User: The target is a LytTR family DNA-binding domain-containing protein from Lactiplantibacillus pentosus: MLYIDQFQTAHPTIIPLKTSEQLMMVKTADIIMADVQQGQLLVYTTAHLIQSKEPLSHLRQRLANLDFVQVSKHAFLNLNHLLSLSDSFSGNMTAVLTNQIKTEVSRKYVKTLMKSLGI

The starting nanobody, numbered sequentially along its chain: QVQLVESGGGLVQAGGSLRLSCAASGSTFSIDAYGWYRQAPGKERELVAAIFRNIGFTYYADSVKGRFTISRDNAKNTVYLQMNSLKPEDTAVYYCAAADRALRTRYWGQGTQVTVSS

Structure prediction before any mutation:
């Protein structure tokens, strides 16, 4: 009987991403952000842009890591890759991430982002 | 543990300036962010400004943009809030906060009163 390990897992350090062509093993630390564009999940990593078929929420749940923070209906980002924030229109913000990748932080998610940063 | 001590509050006429200080002591190496909050009577505590160790960004609430500036002196472990063009609606108790994201812990100072007379 495995009392210690029964439903406990460490945060994964490597996860599989299924694409149309292959299964790609990706280090979670290399994931910069994930974004749904036109029904396709795009996972930005330090080395590659990976198109995956799973829903955004499923990927975020599989990561099971507080460093991945949702910033809009269609995107989450990795706090460890967040380099700067700036104001944008209508209370939104622009996040600049590793590799000059940018994503918009929607107005309703700004407080959530600040709380995730400890503020 | 981290301890925060605010100073620099007081009474000032509208249009005047004050500089608040927040001295941090203890295990400050692990602090990822500092913030200034304020709470006026009958209102909820609100974030006014924040500064981050590893993010090239300072946050300001809309009500204070252009008038308040947050800054940090890492050598002194001190965070400042420079408050210019003060208005009566800036009257509140101002609190310094420090965040340790790895421990999911936020530390608070005791607060310092700022009163802006018209």
């Amino acid at each position: 009987m495995l009392y210690i390990d029964q439903f406990q897992t460490a945060h994964p350090t490597i996860i599989p991403l299924k694409t149309s062509e292959q299964l790609m093993m990706v280090k979670t630390a290399d994931i910069i952000m994930a974004d749904v564009q036109q029904g396709q999940l795009l996972v930005y990593t330090t080395a590659h842009l990976i198109q995956s078929k799973e829903p955004l929420s499923h990927l975020r749940q599989r990561l099971a890591n507080l460093d991945f923070v949702q910033v809009s209906k269609h995107a989450f980002l990795n706090l460890n890759h967040l380099l700067s924030l700036s104001d944008s229109f209508s209370g939104n913000m622009t996040a600049v991430l590793t590799n000059q990748i940018k994503t918009e932080v929607s107005r309703k998610y700004v407080k959530t982002l600040m709380k995730s940063l400890g503020i | 543990q981290v301890q925060l001590v605010e100073s620099g509050g007081g009474l000032v006429q509208a249009g005047g300036s004050l500089r608040l200080s927040c001295a941090a002591s203890g295990s400050t190496f692990s602090i990822d962010a500092y913030g200034w909050y304020r709470q006026a009577p009958g209102k909820e505590r609100e974030l006014v400004a924040a500064i981050f160790r590893n993010i090239g960004f300072t946050y300001y609430a809309d009500s204070v943009k252009g008038r308040f500036t947050i800054s940090r002196d890492n050598a002194k472990n001190t965070v400042y809030l420079q408050m210019n063009s003060l208005k009566p609606e800036d009257t509140a108790v101002y609190y310094c906060a420090a965040a340790d994201r790895a421990l999911r812990t936020r530390y608070w100072g005791q607060g310092t009163q700022v009163t802006v007379s018209s």

All structures and binding effects here are computed rather than measured, and may be mistaken.

The first change is arginine 106 to methionine, in the binder's CDR3 loop. Arg106 hydrogen-bonds to the backbone of target Gly118. True or false: this variant binds less tightly than the starting design.

Reply: True, it is predicted to bind less tightly, so the starting design remains the running best. No reliable pose emerges, but the likely cost is the hydrogen bond, which methionine's side chain cannot donate.

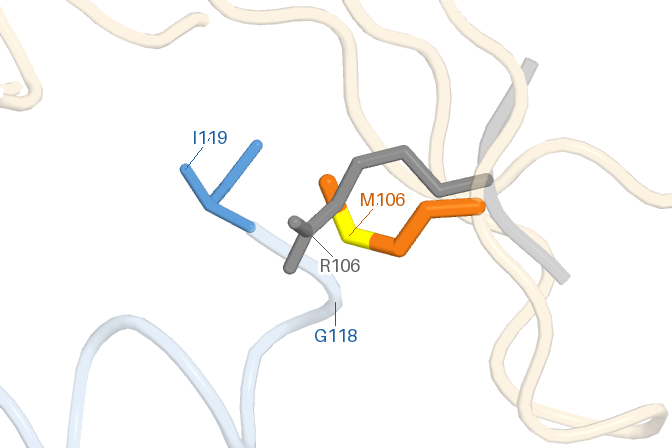
Arginine 106 to methionine near target Gly118 and Ile119, with the old side chain gray, the new one orange and target residues blue. These views use one predicted model apiece and draw its polar contacts as dashes; some don't hold up in repeat predictions, and the text doesn't count them.

User: Binder Arg104, also in CDR3, grazes target Leu66 and Asp67. Changing arginine 104 to lysine would impair recognition. True?

Reply: Not true; predicted recognition stays steady, and the running best is kept. Lysine's contacts are uncertain, but retaining the charge may be enough at such a marginal contact.

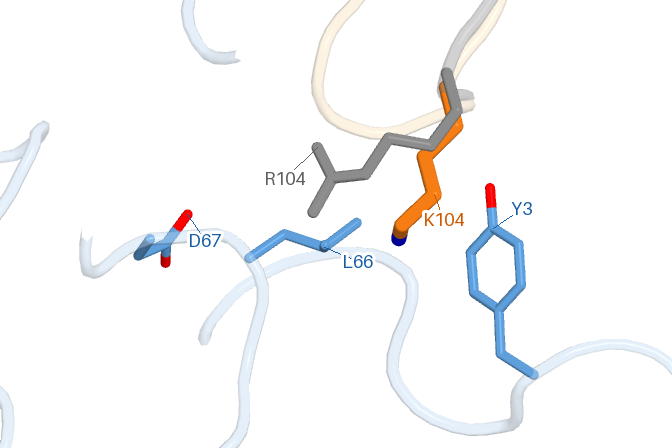
Arginine 104 to lysine, with target Tyr3, Leu66 and Asp67.

User: Back to the binder residue that bonds to target Gly118: is the nanobody a worse binder after changing arginine 106 to lysine?

Reply: No, it is predicted to bind about the same, and arginine stays. Lys106 bonds to the backbone of target Ile119 instead, while binder Arg101 loses contact with target Leu79. Set beside methionine, this suggests that a positively charged hydrogen-bond donor suits the end of the target chain.

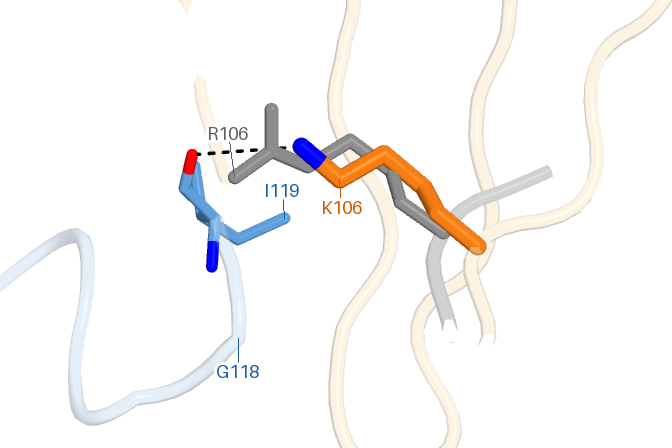
Arginine 106 to lysine, with target Gly118 and Ile119.

User: One variant combines alanine 99 to tyrosine, arginine 104 to tyrosine and arginine 106 to valine. In CDR3, Ala99 rests against target Gly118, Arg106 bonds to it, and Arg104 skims target Leu66 and Asp67. How is the thermodynamic favourability of binding affected?

Reply: It goes down in the prediction, and the changes are dropped. The pose is unresolved. Tyrosine may crowd position 99, and valine cannot replace arginine's hydrogen bond, but their effects cannot be separated.

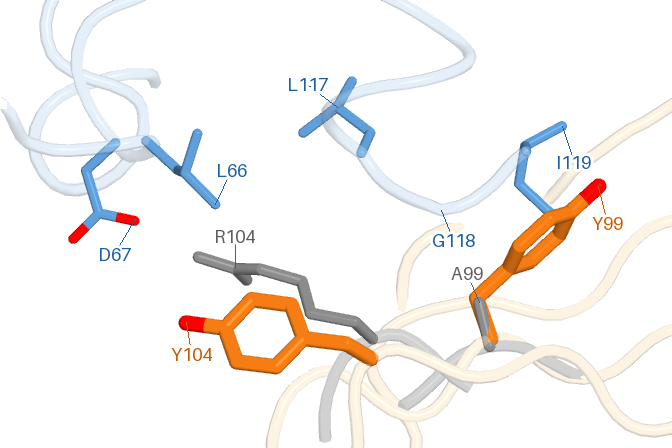
Arginine 104 and alanine 99 to tyrosine, overlaid on the earlier pose near target Leu66, Asp67 and Gly118.

User: Binder Gly35, in CDR1, lightly touches target Ile119. Does glycine 35 to threonine hurt binding?

Reply: Yes, it hurts predicted binding, so glycine stays. There is no dependable structure, but a branched side chain may not fit where glycine has only a hydrogen.

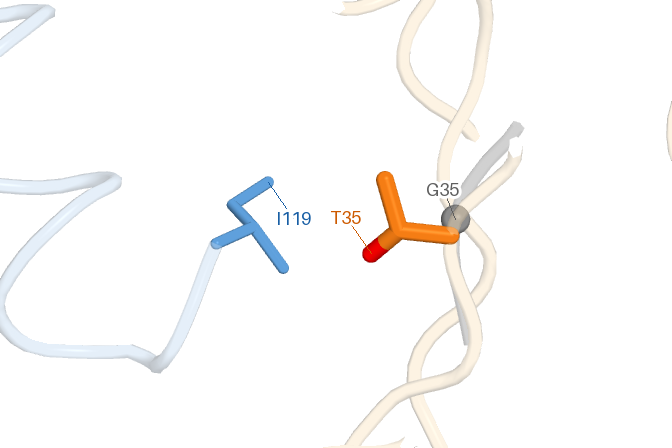
Glycine 35 to threonine beside target Ile119.

User: Next come arginine 101 to lysine, arginine 104 to glycine and arginine 106 to tyrosine. Arg101 in CDR3 forms a salt bridge with target Asp67, hydrogen-bonds to Asn80 and lies against Leu79 and Leu117. The other arginines have the contacts already described. Does this variant bind more tightly than the running best?

Reply: No, less tightly by prediction, and it is set aside. Its contacts are uncertain. Lysine may not reproduce the interactions of arginine's broad, flat tip, though either accompanying change could also be responsible.

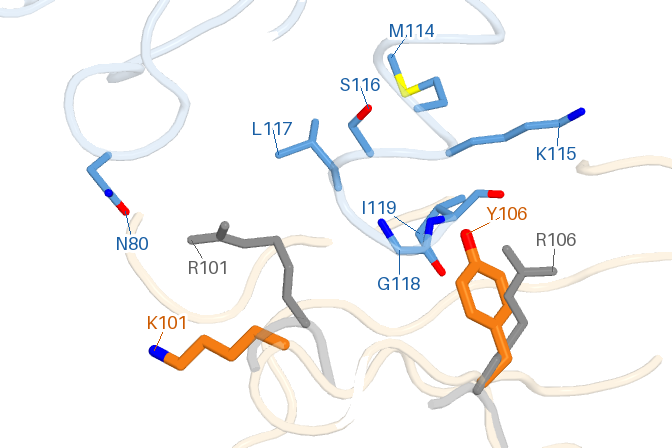
Arginine 106 to tyrosine and arginine 101 to lysine, overlaid on the earlier pose near target Asn80, Leu117 and Gly118.

User: Binder Tyr34, in CDR1, only brushes target Ile119. True or false: the tyrosine 34 to phenylalanine variant binds less tightly than the running best.

Reply: False; computed binding is roughly equal, and tyrosine stays. Phenylalanine makes the same faint contact, so the hydroxyl probably adds little.

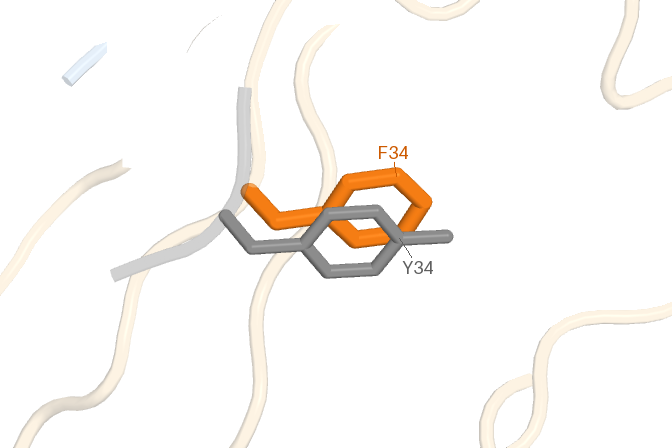
Tyrosine 34 to phenylalanine, with no target residue close enough to draw.

User: In CDR2, Ile55 contacts target Leu82, Ser84 and Leu117, while Phe57 meets target Leu85, Met93 and Met114. Isoleucine 55 to glutamate and phenylalanine 57 to leucine, with the peripheral tyrosine 34 to methionine, would impair recognition. True?

Reply: True, recognition is predicted to suffer, and none is kept. No trustworthy pose results. Burying glutamate's charge among leucines is a plausible cost, although this variant does not isolate it.

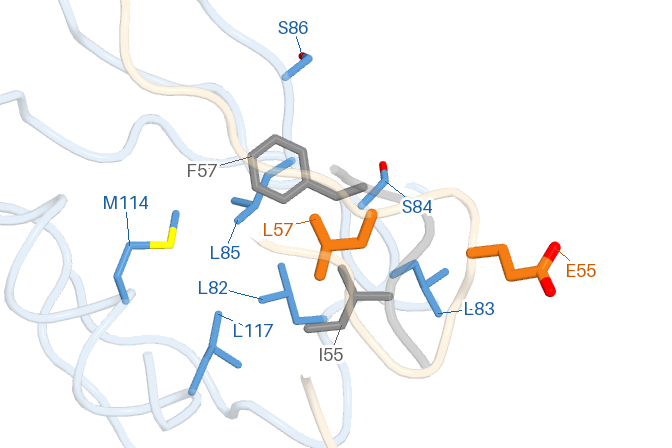
Phenylalanine 57 to leucine and isoleucine 55 to glutamate, overlaid on the earlier pose near target Leu82, Leu85 and Met114.

User: Binder Gly56, in CDR2, sits loosely beside target Leu83, Ser84 and Leu85. Is the nanobody a worse binder after changing glycine 56 to isoleucine?

Reply: No, it is predicted to bind far better and becomes the running best. Ile56 forms backbone-to-backbone hydrogen bonds with target Leu83 and Leu85 and rests against Ser84, while binder Ala33 loses contact with target Ile119. Target residues 83 to 85 lie in a strand. Beta-branched isoleucine favours an extended backbone, so it probably holds CDR2 ready for strand pairing better than flexible glycine does.

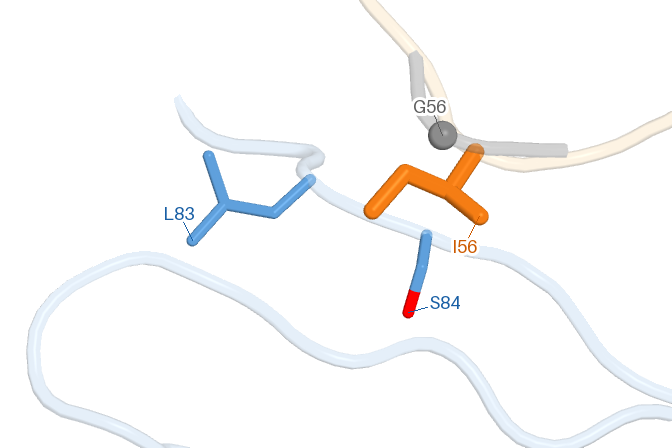
Glycine 56 to isoleucine, with target Leu83 and Ser84.

User: Binder Ile31, in CDR1, has no lasting target contact. How does isoleucine 31 to valine affect the thermodynamic favourability of binding?

Reply: It is essentially unaffected in the prediction, and isoleucine stays. Valine makes no steady contact either, which probably explains the tolerance.

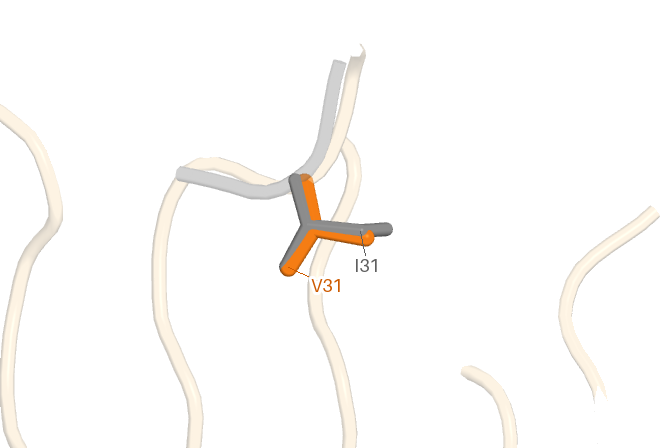
Isoleucine 31 to valine, with no target residue near enough to show.

User: Consider isoleucine 55 to alanine, phenylalanine 57 to asparagine and arginine 101 to glutamate. The first two residues cover the target's leucine and methionine patch, and the third pairs with target Asp67. Does this hurt binding?

Reply: Yes, it hurts predicted binding greatly, and the running best stands. With no reliable pose, the reasons are inferred: glutamate could repel target Asp67, while alanine and asparagine offer less hydrophobic surface. No single change can take the blame.

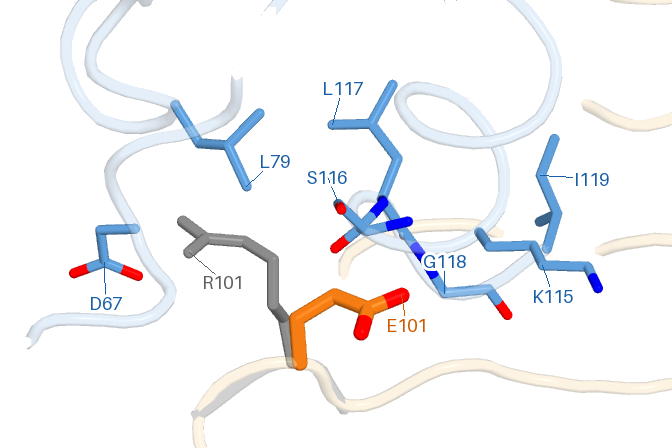
Arginine 101 to glutamate, overlaid on the earlier pose near target Asp67, Leu79 and Leu117.

User: Within CDR2, take asparagine 54 to tyrosine, phenylalanine 57 to glycine and threonine 58 to proline. Asn54 grazes target Leu82 and Leu83, Phe57 contacts target Leu85, Met93 and Met114, and Thr58 has no steady partner. Does this variant bind more tightly than the running best?

Reply: Yes, more tightly by prediction, making it the new running best. Binder Tyr54 still only grazes the same leucines, Gly57 just reaches target Leu85, and Pro58 has no lasting contact. Elsewhere, binder Ala33 regains target Ile119, binder Leu47 and Phe52 gain contact with target Met114, and Phe52 leaves Ile119. The changed residues' own contacts do not explain the gain. Together they may reshape the loop so that neighbouring residues settle more snugly.

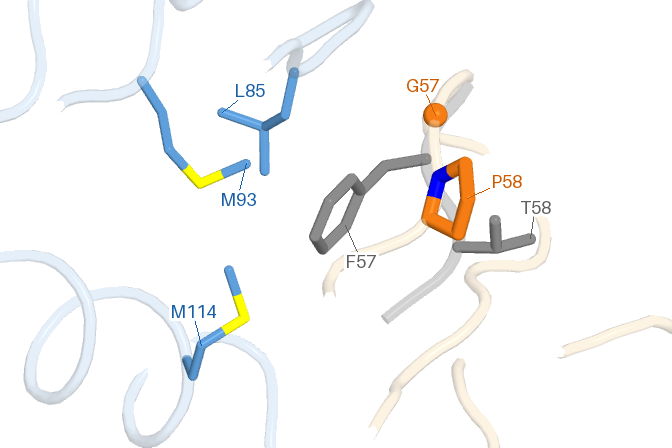
Phenylalanine 57 to glycine and threonine 58 to proline, with target Leu85, Met93 and Met114.

User: Binder Arg104 now brushes only target Leu66. True or false: on this background, the arginine 104 to lysine variant binds less tightly.

Reply: False; predicted binding is again roughly equal, and arginine stays. Lysine has no persistent target contact, suggesting this position contributes little.

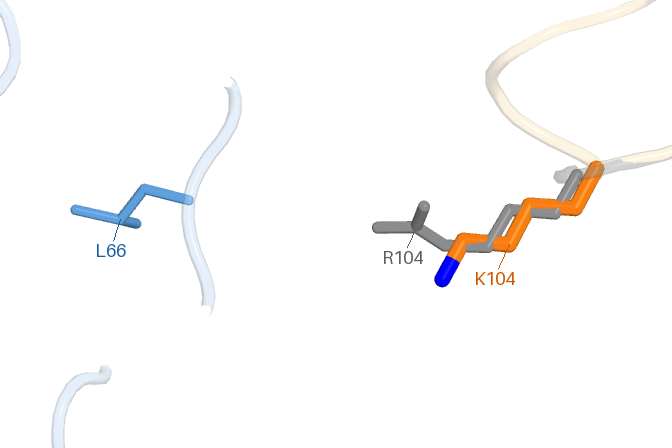
Arginine 104 to lysine beside target Leu66.

User: Binder Gly35 still lies at the edge of target Ile119. Glycine 35 to tryptophan would impair recognition. True?

Reply: True, predicted recognition is severely impaired, so glycine stays. Trp35 bonds to the backbone of target Leu117 and presses against Leu117 and Gly118, but in a different binding pose. As with threonine, space is the likely problem: the new contacts seem to come at the expense of the earlier arrangement.

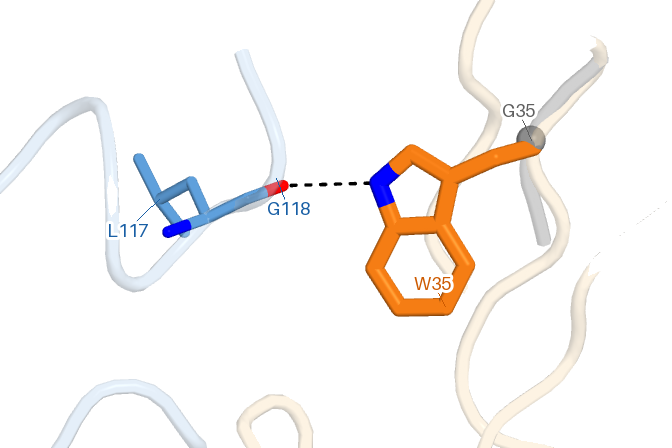
Glycine 35 to tryptophan near target Leu117 and Gly118, with the old binder overlaid on the new pose.

User: Now combine glycine 35 to histidine, phenylalanine 52 to valine and isoleucine 55 to tryptophan. Gly35 borders target Ile119, Phe52 in CDR2 contacts target Met114 and Leu117, and Ile55 meets target Leu82, Ser84, Leu85 and Leu117. Is this a worse binder than the running best?

Reply: Yes, it is predicted to bind far worse and is discarded. Its placement is uncertain. Histidine and tryptophan may crowd their sites while valine leaves a gap, and any of these could contribute.

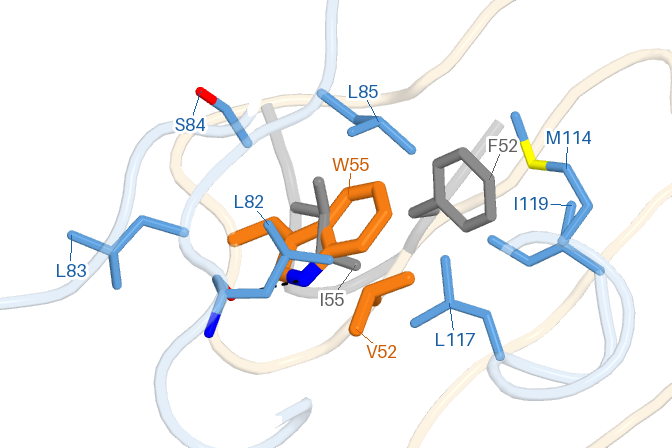
Isoleucine 55 to tryptophan and phenylalanine 52 to valine, near target Leu82, Leu85, Met114 and Leu117.

User: Take phenylalanine 52 to glutamine, alanine 99 to asparagine and arginine 104 to methionine. Phe52 lies against target Met114 and Leu117, Ala99 against target Gly118, and Arg104 skims target Leu66. How is the thermodynamic favourability of binding affected?

Reply: It goes down sharply in the prediction, leaving the running best unchanged. No clear pose emerges. Polar amides may poorly replace the close nonpolar contacts at 52 and 99, though neither change is tested alone.

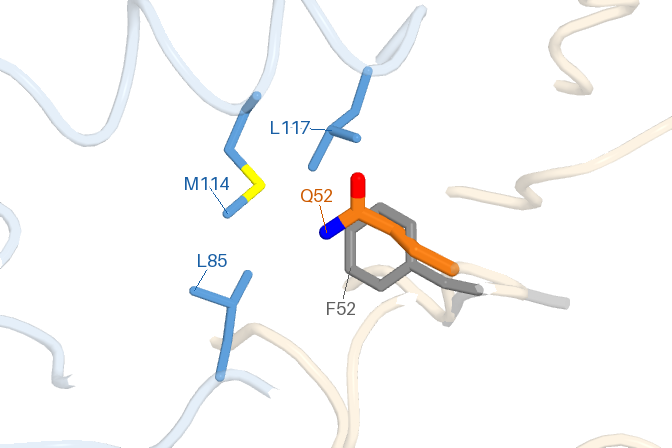
Phenylalanine 52 to glutamine, overlaid on the earlier pose near target Leu85, Met114 and Leu117.

User: Which design is best overall?

Reply: The one carrying glycine 56 to isoleucine, asparagine 54 to tyrosine, phenylalanine 57 to glycine and threonine 58 to proline. It is predicted to bind far better than the start, with a confidently modelled interface.

Its sequence: QVQLVESGGGLVQAGGSLRLSCAASGSTFSIDAYGWYRQAPGKERELVAAIFRYIIGPYYADSVKGRFTISRDNAKNTVYLQMNSLKPEDTAVYYCAAADRALRTRYWGQGTQVTVSS

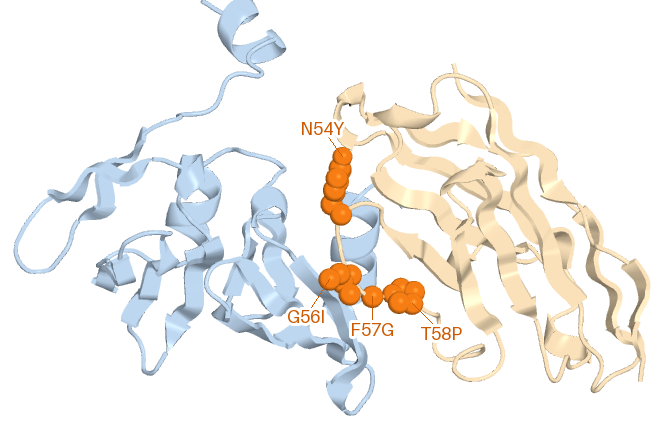
The final complex, with the target pale blue, the binder pale orange and side chains that differ from the start as orange spheres.

User: What does this target want from a binder?

Reply: The predictions favour a CDR2 backbone that pairs with the target strand at Leu83 and Leu85, with isoleucine at binder position 56 giving the clearest gain. Around it, they favour hydrophobic cover: binder Ile55, Phe52 and Tyr59 meet the target's leucines and methionines, while binder Ala33, Tyr37, Leu47 and Ala50 surround target Ile119. An aromatic ring at binder position 57 is dispensable, at least alongside Tyr54 and Pro58.

Polar contacts complete the modelled interface. Binder Arg101 and Lys65 form salt bridges with target Asp67 and Asp87 respectively, although Lys65 is never varied. Binder Tyr37 and Arg106 bond to the backbone at the target's end, and lysine appears to serve at 106 too.

The predictions favour keeping glycine at binder position 35 and a positive donor at 106. Less certainly, since the evidence comes from combined changes, they favour keeping 99 small and avoiding polar side chains at 52 and 55 or a negative charge at 101.